# Reshaping a nanobody against a Mesorhizobium ATP-binding protein

The surface this nanobody covers lies mostly near the C-terminus of an ATP-binding protein from Mesorhizobium: the end of a helix, the tail that follows it, and two nearby loops. It offers leucine side chains to pack against and backbone groups to hydrogen bond with. Every structure and outcome here is computed, with no binding measurement behind it.

Target sequence: MVQNVLVLLLGFPGVGKLTIARELGAALPARVIDNHWINNPILALLADDGLGKLPDAVWEQTAKVRQAILDTIATLCAPAANFIFTNSGIQEDARSLASYEQLKDASDRRRALFVPVRLLCDEDELVRRVTSPTRRDRLKSIDPEAARQRSRMASVLDPKHPNSLTVDVTAISVEEATEKIHEHVKGLVALSVSDTIVP

Starting nanobody: QVQLQESGGGLVQAGGSLRLSCAASGSTSSINGMGWYRQAPGKEREFVAAISRSGSAVYADSVKGRFTISRDNAKNTVYLQMNSLKPEDTAVYYCAVLSNTPPRLRYWGQGTQVTVSS

Numbering runs sequentially along each chain rather than by an antibody scheme. Substitutions are always in the binder, and each mutant is built on and compared with the best design so far, initially the starting nanobody.

## Leucine at 32, asparagine at 33

This mutant puts leucine in place of Asn32 and asparagine in place of Gly33, both in CDR1. Asn32 rests on target Val193, and Gly33 forms a backbone-to-backbone hydrogen bond with target Leu191.

With these in place, the binder appears to fall far behind the start in predicted binding. The model cannot place it reliably, perhaps because backbones this close leave little room for a side chain at 33.

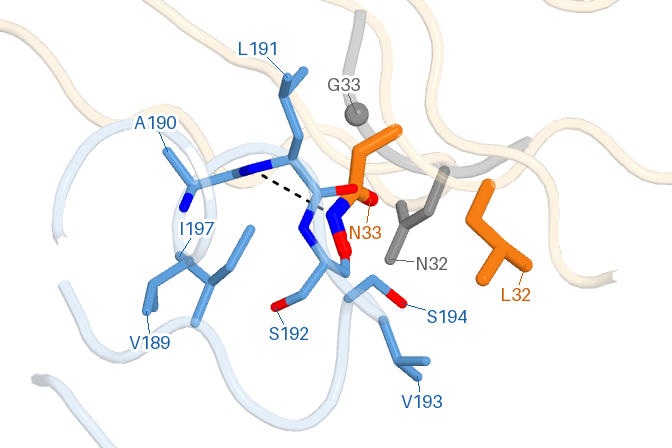
Leu32 and Asn33 near target Leu191 and Val193, with old side chains gray, new ones orange and target residues blue. The close-ups each come from a single predicted structure, whose polar contacts are dashed; the text goes by what most predictions agree on, which may be fewer bonds.

## Arginines at 33 and 50, phenylalanine at 105

Arginine goes in place of Gly33 and CDR2's Ala50, which touches target Ala190. Phenylalanine goes in place of CDR3's Leu105, which lies against target Pro162.

The model says this greatly weakens the interface. No dependable complex emerges, and any of the three larger residues could be crowding it.

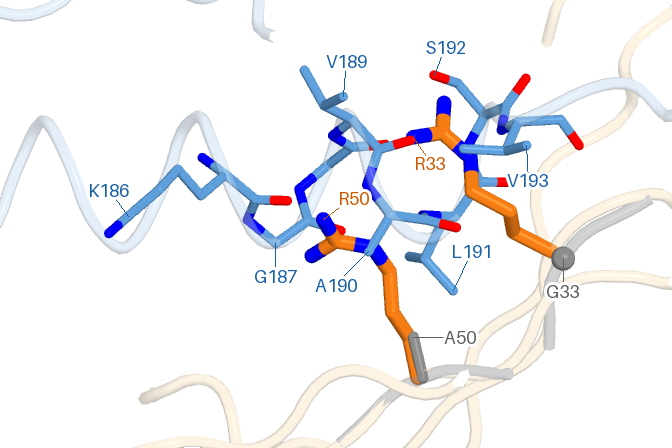
Arg33 and Arg50 overlaid on the earlier design's pose, near target Ala190 and Leu191.

## Lysine at 53, alanine at 98, serine at 105

Here lysine stands in place of Arg53, which has no steady contact, alanine in place of Leu98, and serine in place of Leu105. In CDR3, Leu98 meets target Leu113, Leu191 and Ser192, while Leu105 meets Pro162.

Much predicted affinity is lost, and the binding position becomes uncertain. Trimming two leucines probably removes useful nonpolar packing.

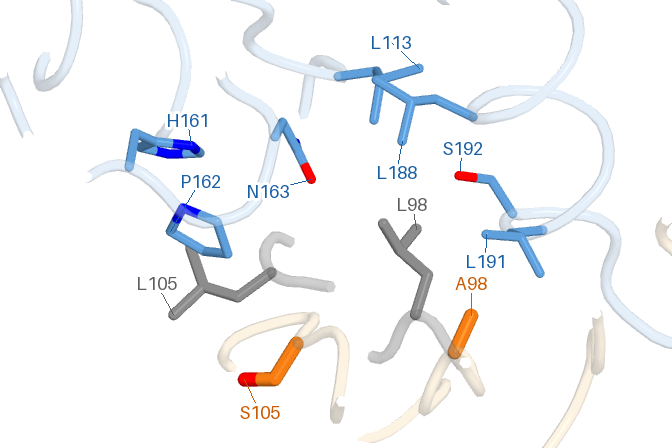
Ala98 and Ser105 with target Leu113, Pro162 and Leu191.

## Isoleucines at 58 and 98, leucine at 106

Isoleucine goes in place of Leu98 and CDR2's Val58, which touches target Ala190. Leucine goes in place of CDR3's Arg106, which hydrogen bonds to target Pro162 and Asn163 and leans on Leu188 and Leu191.

The trio may render the binder more potent, the model suggests, and becomes the best design so far. Ile58 additionally reaches target Lys186, and Ile98 trades Leu113 for Leu188. Leu106 keeps the Leu188 contact and the backbone bond to Asn163, while binder Tyr37 gains a hydrogen bond to target His184. Better packing along the helix is a plausible reason, though no single substitution can claim it.

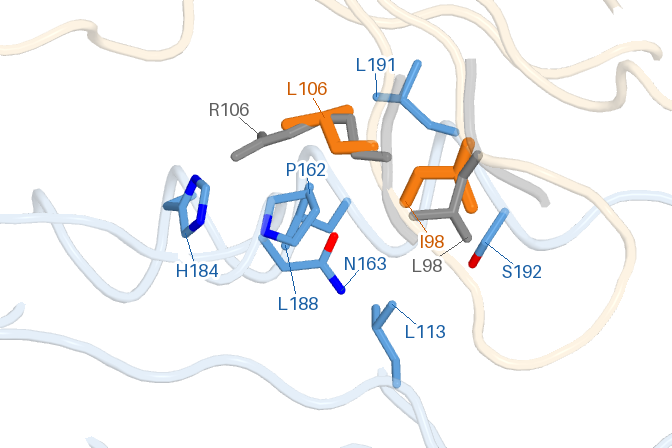
Leu106 and Ile98 beside target Asn163, Leu188 and Leu191.

## Valine at 58, leucine at 98, aspartate at 101

Valine in place of Ile58 and leucine in place of Ile98 restore the original residues at two helix contacts. Aspartate goes in place of Thr101, which has no steady partner.

The combination is predicted to be highly unfavorable for binding. Contacts with target Lys186 and Leu188 disappear from the reverted positions, and binder Pro102 leaves target Arg111. The isoleucines probably matter, although Asp101 could contribute without touching the target.

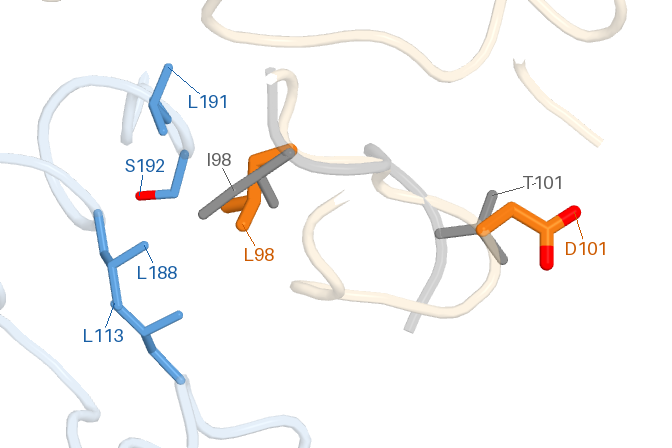
Leu98 and Asp101, shown with target Leu188 and Leu191.

## Isoleucine at 52, tryptophan at 102, glutamine at 106

This mutant has isoleucine in place of Ser52, which grazes target Ala190, tryptophan in place of Pro102, which touches Arg111, and glutamine in place of Leu106, which sits on Leu188.

The modelled binder appears to underperform the best design so far by a wide margin. Trp102 adds target Asp108 and Gln106 retains its predecessor's contacts, but binder Ile98 loses Leu188. A polar glutamine may suit this greasy spot poorly.

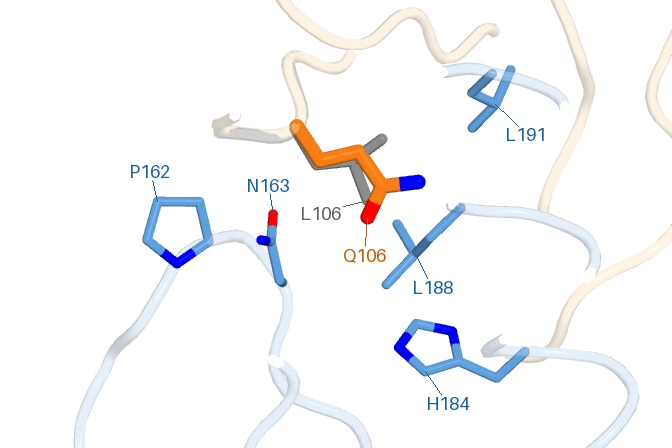
Gln106 among target Pro162, Asn163 and Leu188.

## Isoleucine at 32, glutamate at 58, serine at 106

Isoleucine goes in place of Asn32, now hydrogen bonded to target Ser192's backbone. Glutamate in place of Ile58 and serine in place of Leu106 alter contacts with target Lys186, Ala190 and Leu188.

The model says the interface weakens sharply. Ile32 loses the hydrogen bond, Glu58 only skims the surface, and Ser106 abandons Leu188 while bonding to target Pro162 and Asn163. New polar bonds apparently cannot make up for the losses.

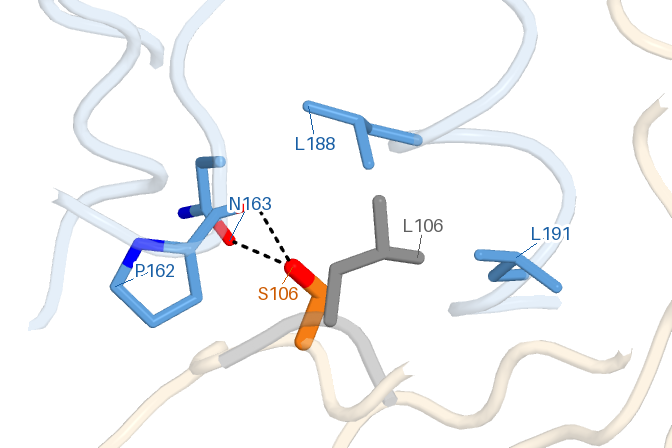
Ser106 near target Pro162, Asn163 and Leu188.

## Leucines at 33 and 104

Leucine goes in place of both Gly33, the partner of target Leu191, and CDR3's Arg104. That arginine lies on target Leu113 and hydrogen bonds to Arg111's backbone, Ser192 and, through its own backbone, Asn163.

Predicted affinity drops steeply, and no trustworthy arrangement is found. Crowding at 33 or the loss of arginine's hydrogen bond donors could each be responsible.

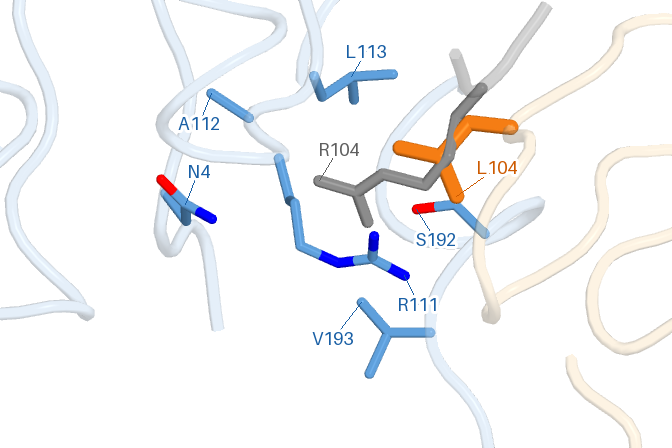
Leu104 overlaid on the earlier design's pose, near target Arg111, Leu113 and Ser192.

## Serines at 58 and 104

Serine in place of Ile58 and of Arg104 shortens side chains that reach target Lys186 and Ala190, and Arg111, Leu113 and Ser192, respectively.

The pair may render the binder far less potent in the model. Ser58 merely brushes Ala190, and Ser104 keeps only the backbone bond to Asn163. Both seem too short, despite a new salt bridge between binder Glu44 and target Lys180.

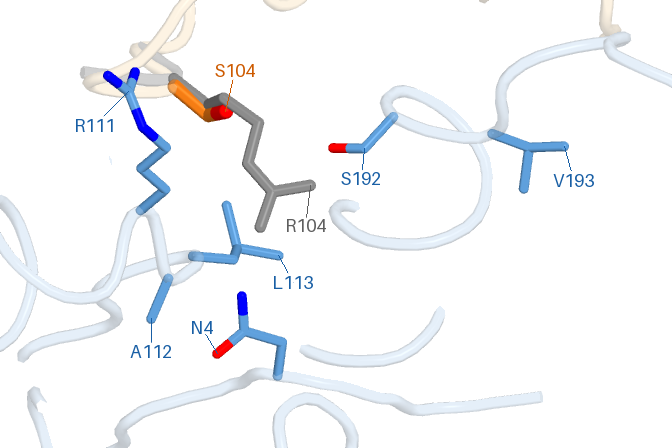
Ser104 with target Arg111, Leu113 and Ser192.

## Leucine at 32, glutamate at 33, isoleucine at 52

This mutant carries leucine in place of Asn32, glutamate in place of Gly33 and isoleucine in place of Ser52. The old residues meet target Ser192 and Ser194, Leu191, and, lightly, Ala190.

The set is computed to be very unfavorable for binding, and the complex cannot be modelled with confidence. Every replacement of Gly33 has ended this way, suggesting a lack of space, though none is tested alone.

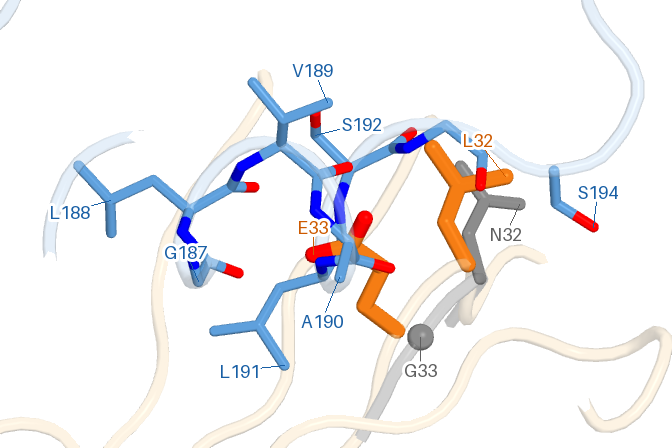
Glu33 and Leu32 overlaid on the earlier design's pose, along target Leu191 to Ser194.

## Leucine at 99, glutamate at 102

In CDR3, leucine goes in place of Ser99, which has no steady contact, and glutamate in place of Pro102, which touches target Arg111.

With both in place, the binder appears to outbind the best design so far in the prediction, and takes over that role. Leu99 makes no lasting contact and Glu102 still rests on Arg111. Opposite charges might help, but the contacts do not explain the gain.

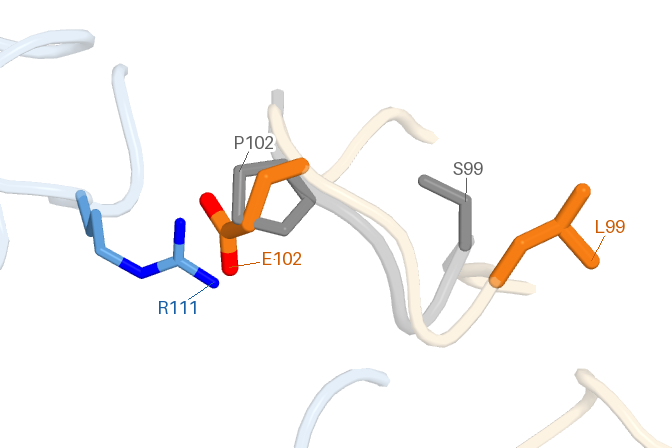
Glu102 and Leu99, shown with target Arg111.

## Glycine at 54, glutamine at 104, isoleucine at 105

Glycine goes in place of CDR2's Ser54, now hydrogen bonded to target Asp195. Glutamine in place of Arg104 and isoleucine in place of Leu105 change the residues facing target Arg111, Leu113 and Pro162.

The model says this weakens the interface. Ile105 holds Pro162, but binder positions 52 and 54 lose their bonds to Asp195, and Gln104 keeps only its backbone bond to target Asn163. Glutamine likely lacks arginine's reach.

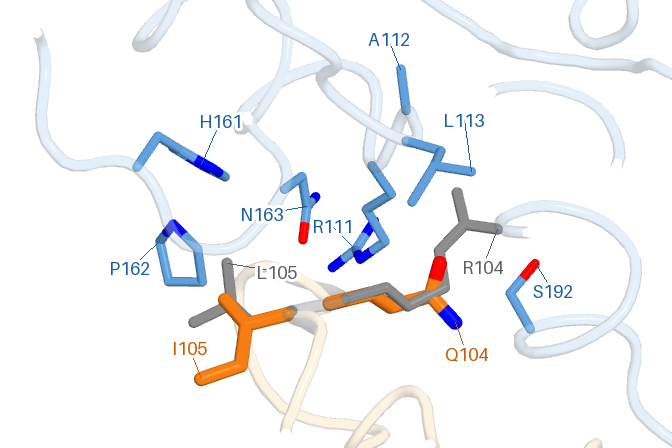
Gln104 and Ile105 near target Arg111, Leu113 and Pro162.

## Arginine at 54, glutamine at 102

Arginine goes in place of Ser54, a partner of target Asp195, and glutamine in place of Glu102, beside target Arg111.

Predicted affinity is essentially neither gained nor lost, so the best design so far stands. Arg54 bonds to Asp195's backbone and Gln102 stays on Arg111, suggesting that negative charge at 102 is dispensable.

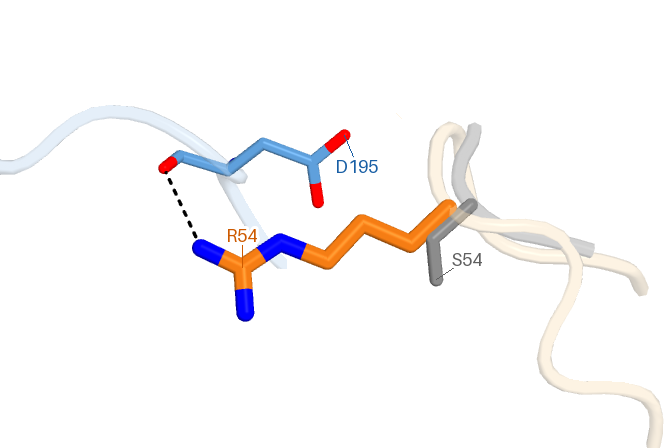
Arg54 beside target Asp195.

## Glycine at 32, alanine at 54

Glycine in place of Asn32 and alanine in place of Ser54 remove side chains that hydrogen bond to target Ser192 and Asp195.

The modelled binder may be about equally potent, and neither substitution is kept. Gly32 only brushes the tail and Ala54 lets go, so these bonds probably contribute little, perhaps because water can replace them.

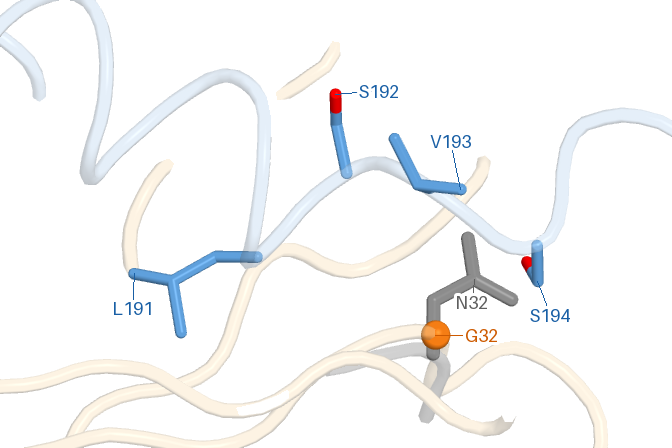
Gly32 alongside target Leu191 to Ser194.

## Isoleucine at 54, valines at 98 and 105

This mutant puts isoleucine in place of Ser54, at target Asp195, and valine in place of both Ile98, on Leu188, Leu191 and Ser192, and Leu105, on Pro162.

The set is predicted to be roughly neutral for binding and is not carried forward. Ile54 hardly reaches Asp195, both valines preserve the old contacts, and binder Glu102 forms a salt bridge with target Arg111. Slightly smaller nonpolar residues seem sufficient here.

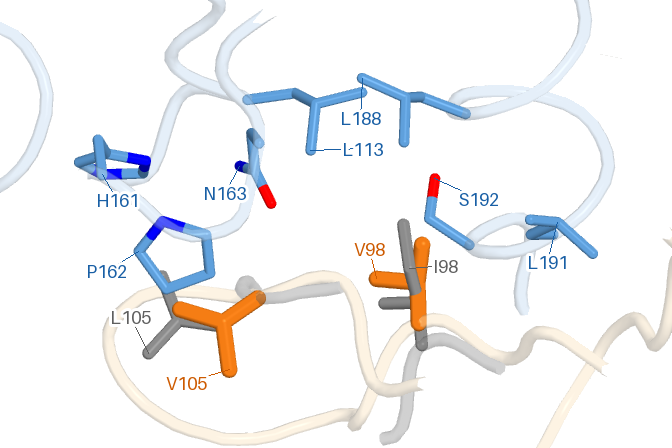
Val98 and Val105 with target Pro162, Leu188 and Leu191.

## Serine at 35, alanine at 52

Serine goes in place of CDR1's Gly35, which grazes target Leu191, and alanine in place of Ser52, now hydrogen bonded to target Asp195.

With these in place, the binder appears to bind better in the model, making it the best design so far. Ser35 settles against Leu191, and binder Trp108 gains a hydrogen bond to target Pro162's backbone. Positions 52 and 54 give up side-chain bonds to Asp195, so filling a small gap at Leu191 may be worth more.

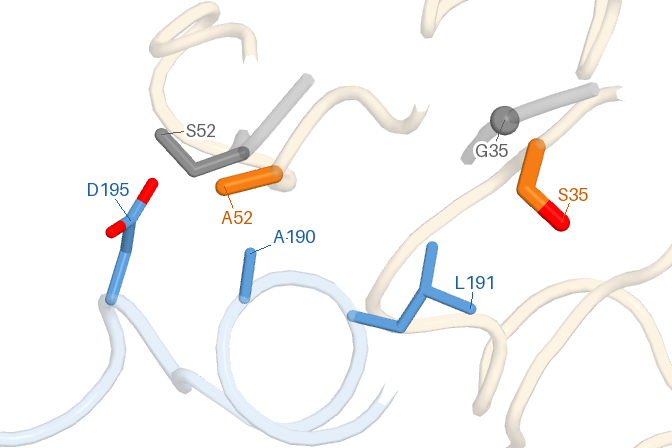
Ala52 and Ser35 near target Ala190, Leu191 and Asp195.

## Tryptophans at 32 and 34

Tryptophan goes in place of Asn32, now loosely touching the target's tail, and Met34, which skims target Leu191.

The model says the interface is much weaker. Trp32 lies on target Ser192 and Val193, but binder Gly33 loses its bond to Leu191 and Glu102 leaves target Arg111. The bulky rings probably push the backbones apart.

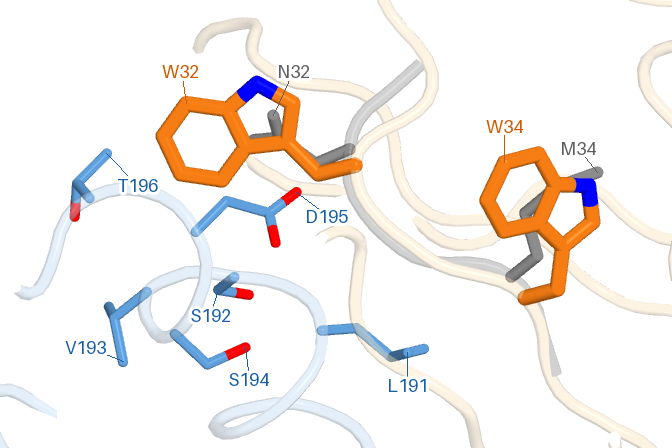
Trp32 and Trp34 by target Leu191, Ser192 and Val193.

## Tyrosine at 105, proline at 106

Tyrosine goes in place of Leu105 and proline in place of Leu106. Both leucines touch target Pro162, and Leu106 also meets Leu188 and bonds through its backbone to Asn163.

A great deal of predicted affinity is lost, leaving no credible docked structure. Proline lacks a backbone NH and may disrupt the pairing with Asn163, while tyrosine may be too large.

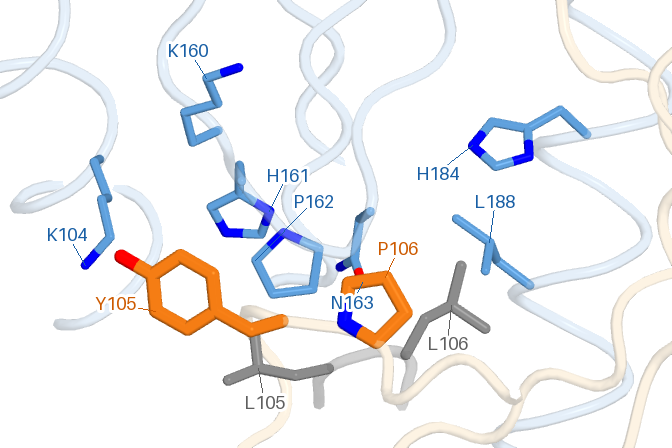
Pro106 and Tyr105 overlaid on the earlier design's pose, near target Pro162, Asn163 and Leu188.

## What this target wants from a binder

The best design overall is the mutant that introduces Ser35 and Ala52, and it also carries Ile58, Ile98, Leu99, Glu102 and Leu106. Its interface is modelled with confidence, and its predicted binding is far better than the start's.

Final nanobody: QVQLQESGGGLVQAGGSLRLSCAASGSTSSINGMSWYRQAPGKEREFVAAIARSGSAIYADSVKGRFTISRDNAKNTVYLQMNSLKPEDTAVYYCAVILNTEPRLLYWGQGTQVTVSS

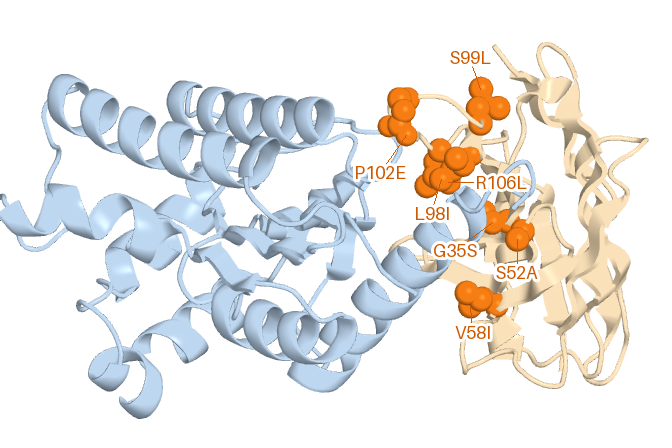
The final complex, with the target pale blue, the binder pale orange and side chains that differ from the start as orange spheres.

The predictions favor compact nonpolar packing on the target's helix: isoleucine at binder position 58 against Lys186 and Ala190, isoleucine or valine at 98 against Leu188 and Leu191, and leucine at 106 against Leu188. A small serine at 35 fits beside target Leu191, and leucine or valine at 105 covers target Pro162.

They also favor keeping binder Gly33 for the backbone bond to target Leu191, Arg104 for its reach to target Arg111 and Leu113, and the backbone bonds from 104 and 106 to target Asn163. Binder position 54 is permissive, and 102 accepts glutamate or glutamine.

Since the substitutions come in groups, the warnings are inferences too. The predictions argue against any side chain at 33, bulky residues at 32 and 34, polar replacements at 58 or 106, shorter residues at 104, aromatic rings at 105 and proline at 106.